Researcher: The target is an OsmC-like protein from Desulfitobacteriaceae, possibly one domain of it: MQKVSGLWQGGKKVSLSLNPDRKIVIDENGPKATDLVLAGLVGCSSGVFTMLCEKMRVDIHGLKVTAEAERATEPPKLFTKISLIYHIDVDKNLENKVISAIKLSKKYCTVYNILDQSTEISVFCYINGVSIEYDEK

The starting design is a 67-residue minibinder: YSRRQALILARWLFEKDPPIEYGMSPADWDEFLDIMFEDMTEEEQQEFLEDVYQEMVADGEEEILNN

Folding the sequences together gives this model.
Amino acid sequence: MQKVSGLWQGGKKVSLSLNPDRKIVIDENGPKATDLVLAGLVGCSSGVFTMLCEKMRVDIHGLKVTAEAERATEPPKLFTKISLIYHIDVDKNLENKVISAIKLSKKYCTVYNILDQSTEISVFCYINGVSIEYDEK
Amino acid sequence: YSRRQALILARWLFEKDPPIEYGMSPADWDEFLDIMFEDMTEEEQQEFLEDVYQEMVADGEEEILNN
């Protein structure tokens, strides 16, 4: 059902067709294929988190999600560790609900769970600029 | 609200609008609710469930909870 095509356009250039009218171009100056893996994680995590907040009546004022990856030095240079970092602006009285939303996001984000099968992912949370510790998975 | 009522309300709320990608078993819903409520007080949990019930009533679907 879900389809992505790549058309080789010479050299290192590949044009990816996303459904239906979106394109991403990989080349020497554009995103690497591995950047798109991390982008998928960030996009999925952001989408699931914001939807959960909406359903849980948590009105967030800002969200930034970042993925940072370490890679093995030996080919095929697999991701060895990923740090998934949430920066959330929200009223302080809603902090506990945000923590619940992050826990649920980890459990129900498709891309997170695909990557977690083979790569250690550590999740970090900053609420209003303050690092928040919670029970890891 | 009882645990059974909480499960019915949570399912209704989260299945009402996509994400369609979350097909969940009864056991998955129990775990979902446990995680969601872990960091809420009992009062916060009951307030949340009351809000969901009032939305269910506004949609004319409150009989789901009574079955």

How does it sit?

Modeller: These structures and binding changes are computed, not measured. The binder's second helix lays F32, I35 and M36 around target L104, while its first helix meets target L52 and K55. Its third helix reaches target M56 and R57.

Researcher: Loop residue P18 has no steady contact. In helix 2, F32 touches target L52, L104 and Y108, and I35 touches target K103, L104 and K107. Would P18E, F32G and I35E make a stronger or weaker candidate?

Modeller: Weaker, the prediction suggests, with no reliable placement. Stripping hydrophobic cover from target L104 is a plausible cause, though no single change can be blamed.

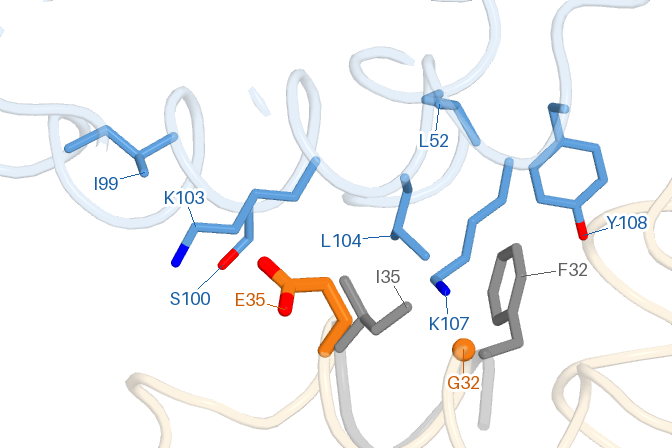
I35E and F32G near target L52, L104 and Y108, with old side chains gray, new ones orange and target residues blue. Only one of the repeated predictions is pictured each time, with dashes for its possible hydrogen bonds; the text counts only contacts that most of the models share.

Researcher: Which way do L13P, D28F and D39L shift affinity? L13, in helix 1, contacts target K55. In helix 2, D28 grazes target Y108, while D39 contacts target N96 and pairs with K103.

Modeller: Downward; predicted affinity drops. The pose is uncertain, so contacts cannot explain it, though proline may disturb helix 1.

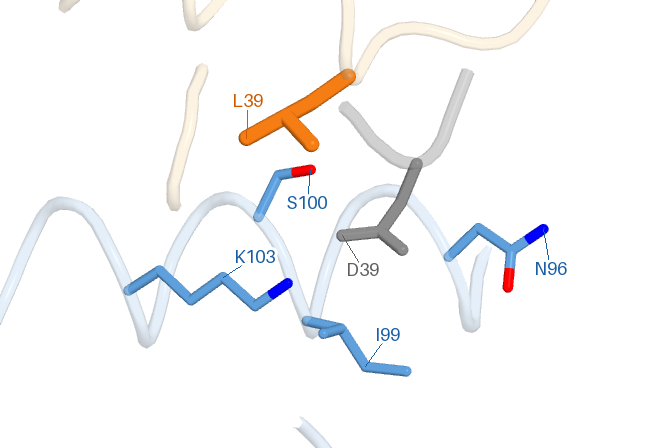
D39L, laid onto the earlier pose, near target N96 and K103.

Researcher: Would D39G alone, giving up that salt bridge to target K103, help or hurt?

Modeller: It is predicted to help greatly, and becomes the current lead. G39 makes a backbone hydrogen bond to target S100, and binder E44 and D51 gain salt bridges to target K97 and R57. Losing the side chain may let the binder settle closer.

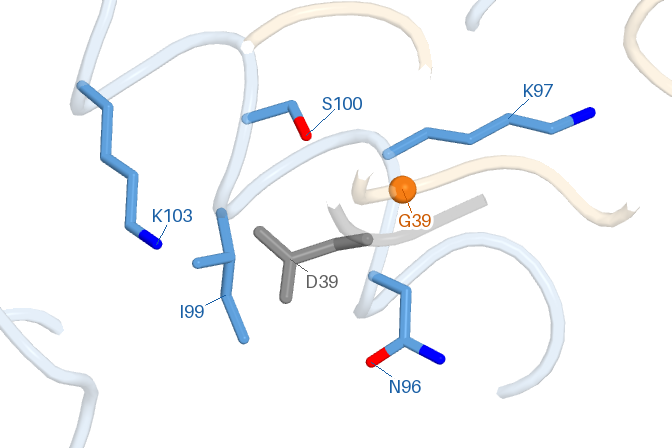
D39G near target N96, S100 and K103.

Researcher: L13V, E44S and D51R alter the leucine against target K55 and both new bridges from helix 3. Does the target get a stronger partner?

Modeller: No, a far weaker one, as modelled. V13 keeps only a backbone hydrogen bond to target K55, S44 hydrogen-bonds to target K97, and R51 lies against target R57. Lost bridges and adjacent positive charges probably contribute.

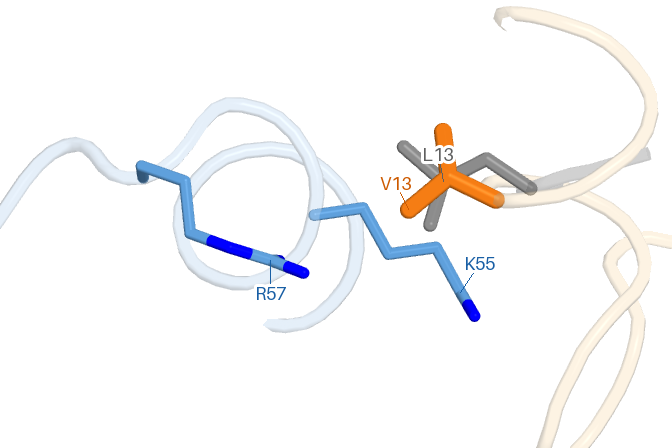
L13V near target K55 and R57.

Researcher: F48, in helix 3, rests against target M56 and R57. Is F48E a downgrade?

Modeller: Yes, a large predicted downgrade, leaving no dependable pose. A carboxylate is probably a poor substitute for a ring covering methionine.

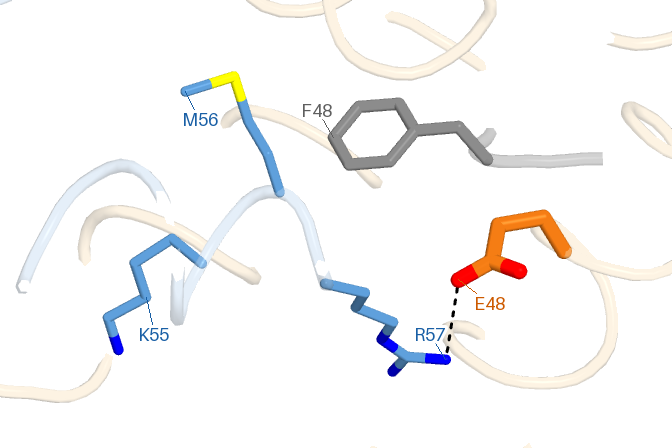
F48E near target K55, M56 and R57.

Researcher: Loop residue P19 brushes target M51, G39 bonds to target S100, and F48 covers target M56 and R57. With P19Y, G39F and F48I, is binding tighter or looser?

Modeller: Far looser, by prediction. Y19 reaches target G47, V48 and M51, F39 meets target N96 and I99, and I48 keeps the old partners. However, binder D51 loses its bridge to target R57. Bulk at 39 or losing the ring at 48 may outweigh the added contacts.

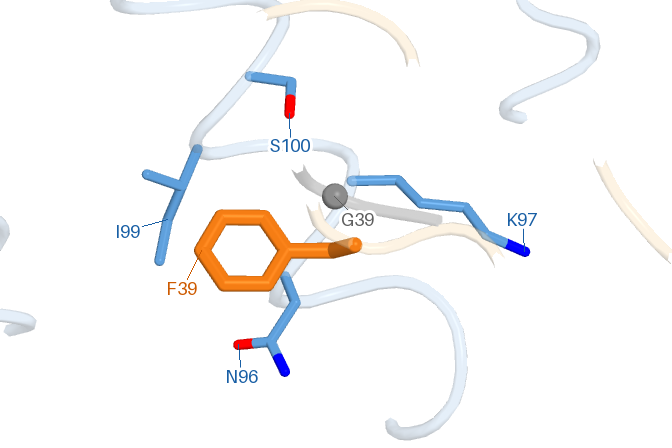
G39F near target N96, I99 and S100.

Researcher: In the loop, P19 and I20 only skim target M51, and E21 has no steady partner. Do P19Y, I20D and E21D make a stronger or weaker candidate?

Modeller: Neither; the computed result is about equivalent, so the current lead stays. None of the new residues holds the target, although binder Y22 gains contact with target V48. These side chains probably contribute little before or after.

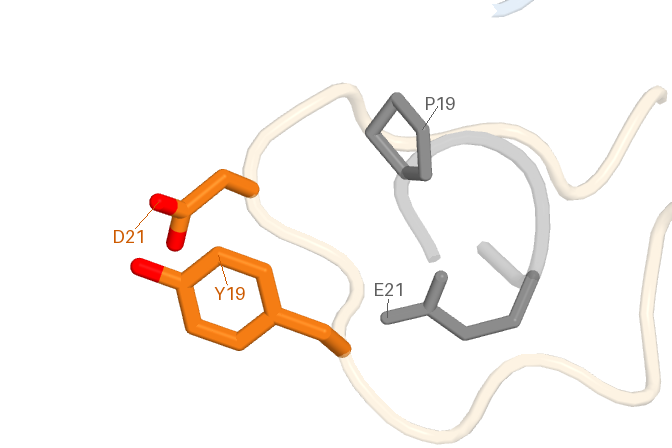
P19Y and E21D, with the old binder laid onto the new pose and no target residue close enough to draw.

Researcher: Where do L13R, D17G and F48A send affinity? L13 leans on target K55, loop residue D17 grazes it, and F48 covers target M56 and R57.

Modeller: Sharply downward in the prediction, without a trustworthy pose. Alanine may leave target M56 uncovered, and arginine may repel target K55.

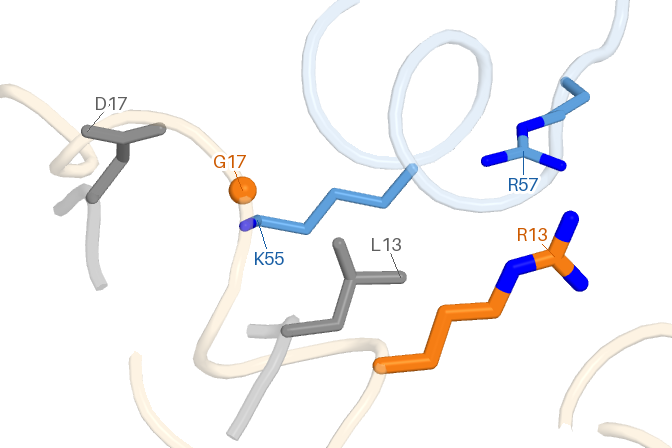
L13R and D17G near target K55 and R57.

Researcher: Would E21F, replacing the unengaged loop glutamate, help or hurt?

Modeller: It is expected to help, and joins the current lead. F21 nestles against target M51, L52 and Y108, a nonpolar patch that probably suits it better than an acid.

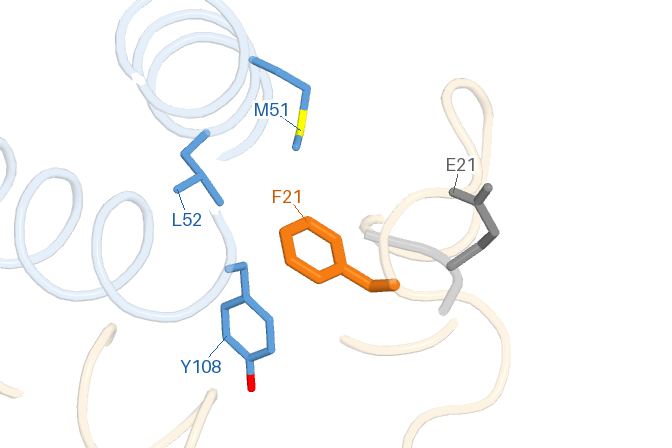
E21F near target M51, L52 and Y108.

Researcher: G39 bonds to target S100, E44 touches target K97, and E55, in helix 3, pairs with target R57. Do G39S, E44D and E55Q give a stronger partner?

Modeller: No, a weaker one is predicted. S39 touches target I99 and hydrogen-bonds to K103, D44 still meets target K97, and Q55 touches target R57 without a salt bridge. Binder positions 35 and 39 lose their backbone bonds to target S100, suggesting that helix 2 sits less well.

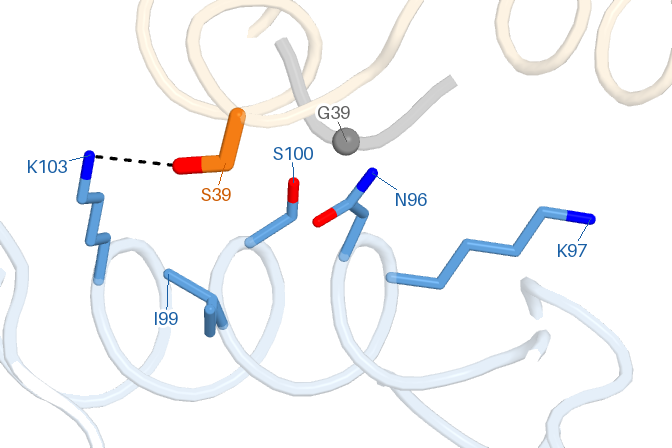
G39S near target I99, S100 and K103.

Researcher: P18 now touches target M51, D28 grazes target Y108, and F48 lies on target M56 and R57. Are P18A, D28Q and F48W a downgrade?

Modeller: No, a predicted upgrade, and all three enter the current lead. A18 and Q28 keep similar contacts, while W48 covers target M56 and hydrogen-bonds to the backbone of target K55. Binder K16 also gains a backbone bond to that lysine. Tryptophan's ring and NH donor may explain the gain, but its share isn't isolated.

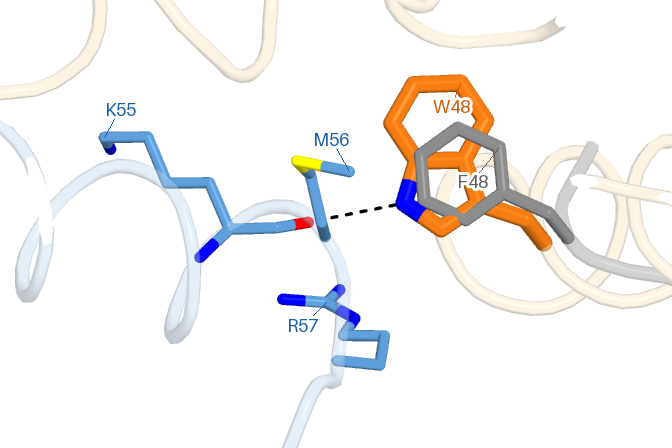
F48W near target K55, M56 and R57.

Researcher: M40, in the loop after helix 2, lies against target K97. Does M40D bind more tightly or loosely?

Modeller: More loosely, as modelled. D40 forms a salt bridge with target K97, but binder E44 loses its own, and G39 loses its bond to target S100. The new pairing seems to displace existing ones.

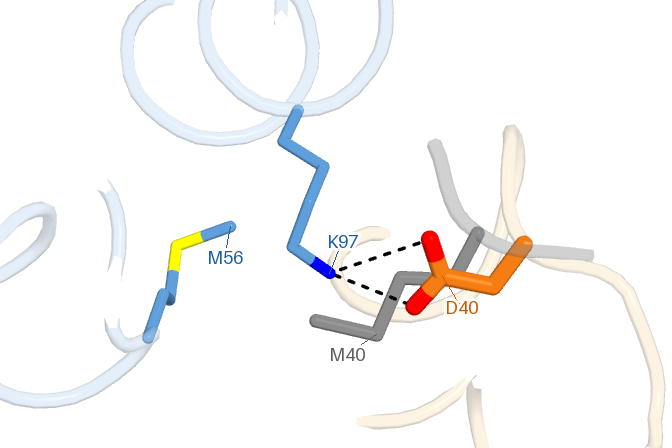
M40D near target M56 and K97.

Researcher: F21 currently touches target M51 and Y108. Is F21V a stronger or weaker candidate?

Modeller: Neither; it is predicted to be about equal, and F21 stays. V21 has no steady contact, while binder F14 reaches target M51 and binder D17 pairs with target K55. These may compensate, or the earlier gain may owe more to removing glutamate than to adding a ring.

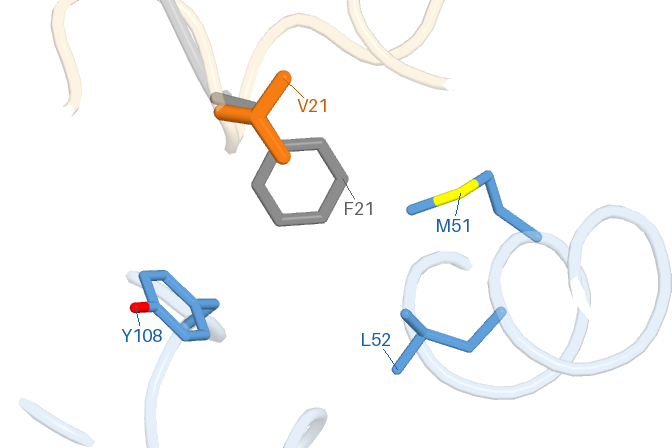
F21V near target M51, L52 and Y108.

Researcher: L13 rests against target K55 and makes a backbone bond to it. Would L13W help or hurt?

Modeller: Neither, really, in the prediction, so leucine stays. W13 keeps both contacts and adds a hydrogen bond to that lysine's backbone, perhaps offset by binder D51 losing its bridge to target R57.

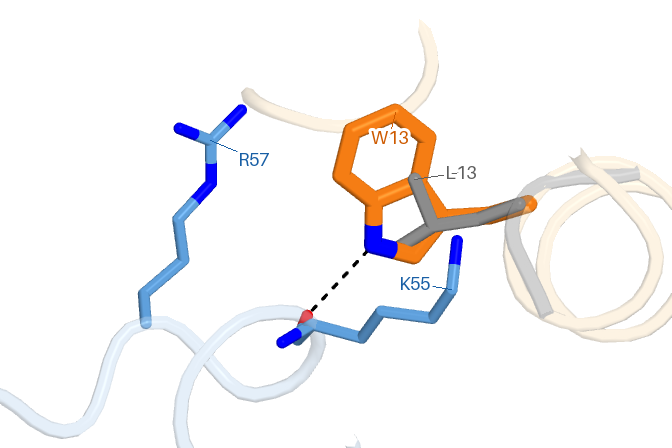
L13W near target K55 and R57.

Researcher: Do L13A, I35K and E55V give a stronger partner? L13 contacts target K55, I35 bonds to target S100 and touches K103, L104 and K107, and binder E55 pairs with target R57.

Modeller: No, the modelled partner is weaker. A13 keeps only its backbone bond, and V55 scarcely reaches target R57. K35 retains target S100 and L104 and bonds to the backbone of target K137. A positive charge among lysines and the lost bridge may both cost something.

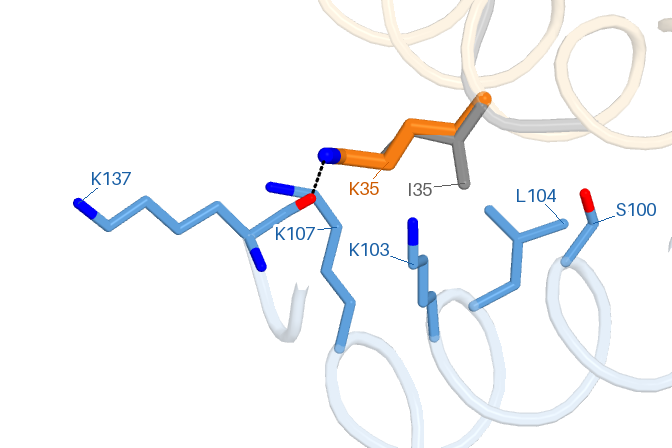
I35K near target K103, L104, K107 and K137.

Researcher: Is L13V alone, shortening the side chain against target K55, a downgrade?

Modeller: No, essentially a lateral move by prediction, and the current lead stays. V13 keeps the backbone bond, while binder F14 reaches target M56 and binder F21 reaches target L52. This points toward E44S or D51R as the trouble in the round that combined them, although the lead then was different.

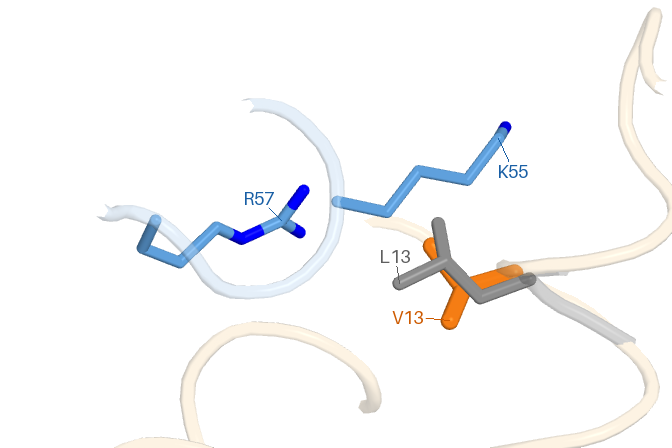
L13V beside target K55 and R57.

Researcher: Which design is best overall?

Modeller: The one carrying P18A, E21F, D28Q, D39G and F48W. It has a confidently modelled interface and is predicted to bind far better than the start: YSRRQALILARWLFEKDAPIFYGMSPAQWDEFLDIMFEGMTEEEQQEWLEDVYQEMVADGEEEILNN

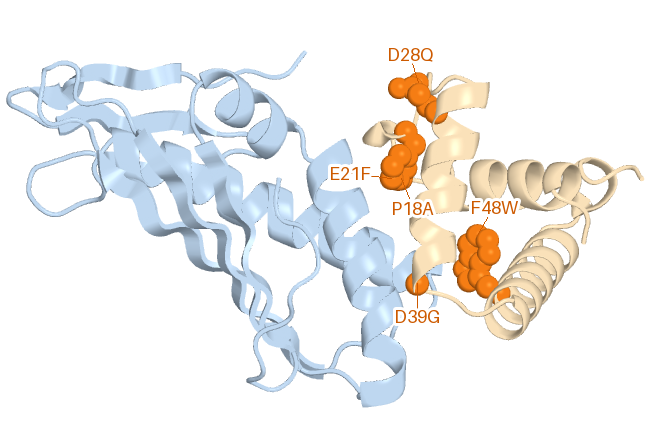
The whole final complex, with the target pale blue, the binder pale orange and side chains that differ from the start as orange spheres.

Researcher: What does this target want from a binder?

Modeller: The predictions favor a hydrophobic centre with acidic edges. Binder F14, F32, I35 and M36 cover the patch formed by target L52, M56, L104 and Y108. Around it, binder E31, E38 and E44 pair with target K107, K103 and K97, while binder D51 and E55 share target R57.

On the binder, they favor glycine at 39, methionine over aspartate at 40, a large aromatic at 48 and a nonpolar residue at 21. Position 13 tolerates leucine, valine or tryptophan. They disfavor acids at 40 and 48. With less certainty, because those changes come in groups, they also argue against larger residues at 39, stripping the ring at 32, charging 35, or placing positive side chains beside the target's lysines and arginine.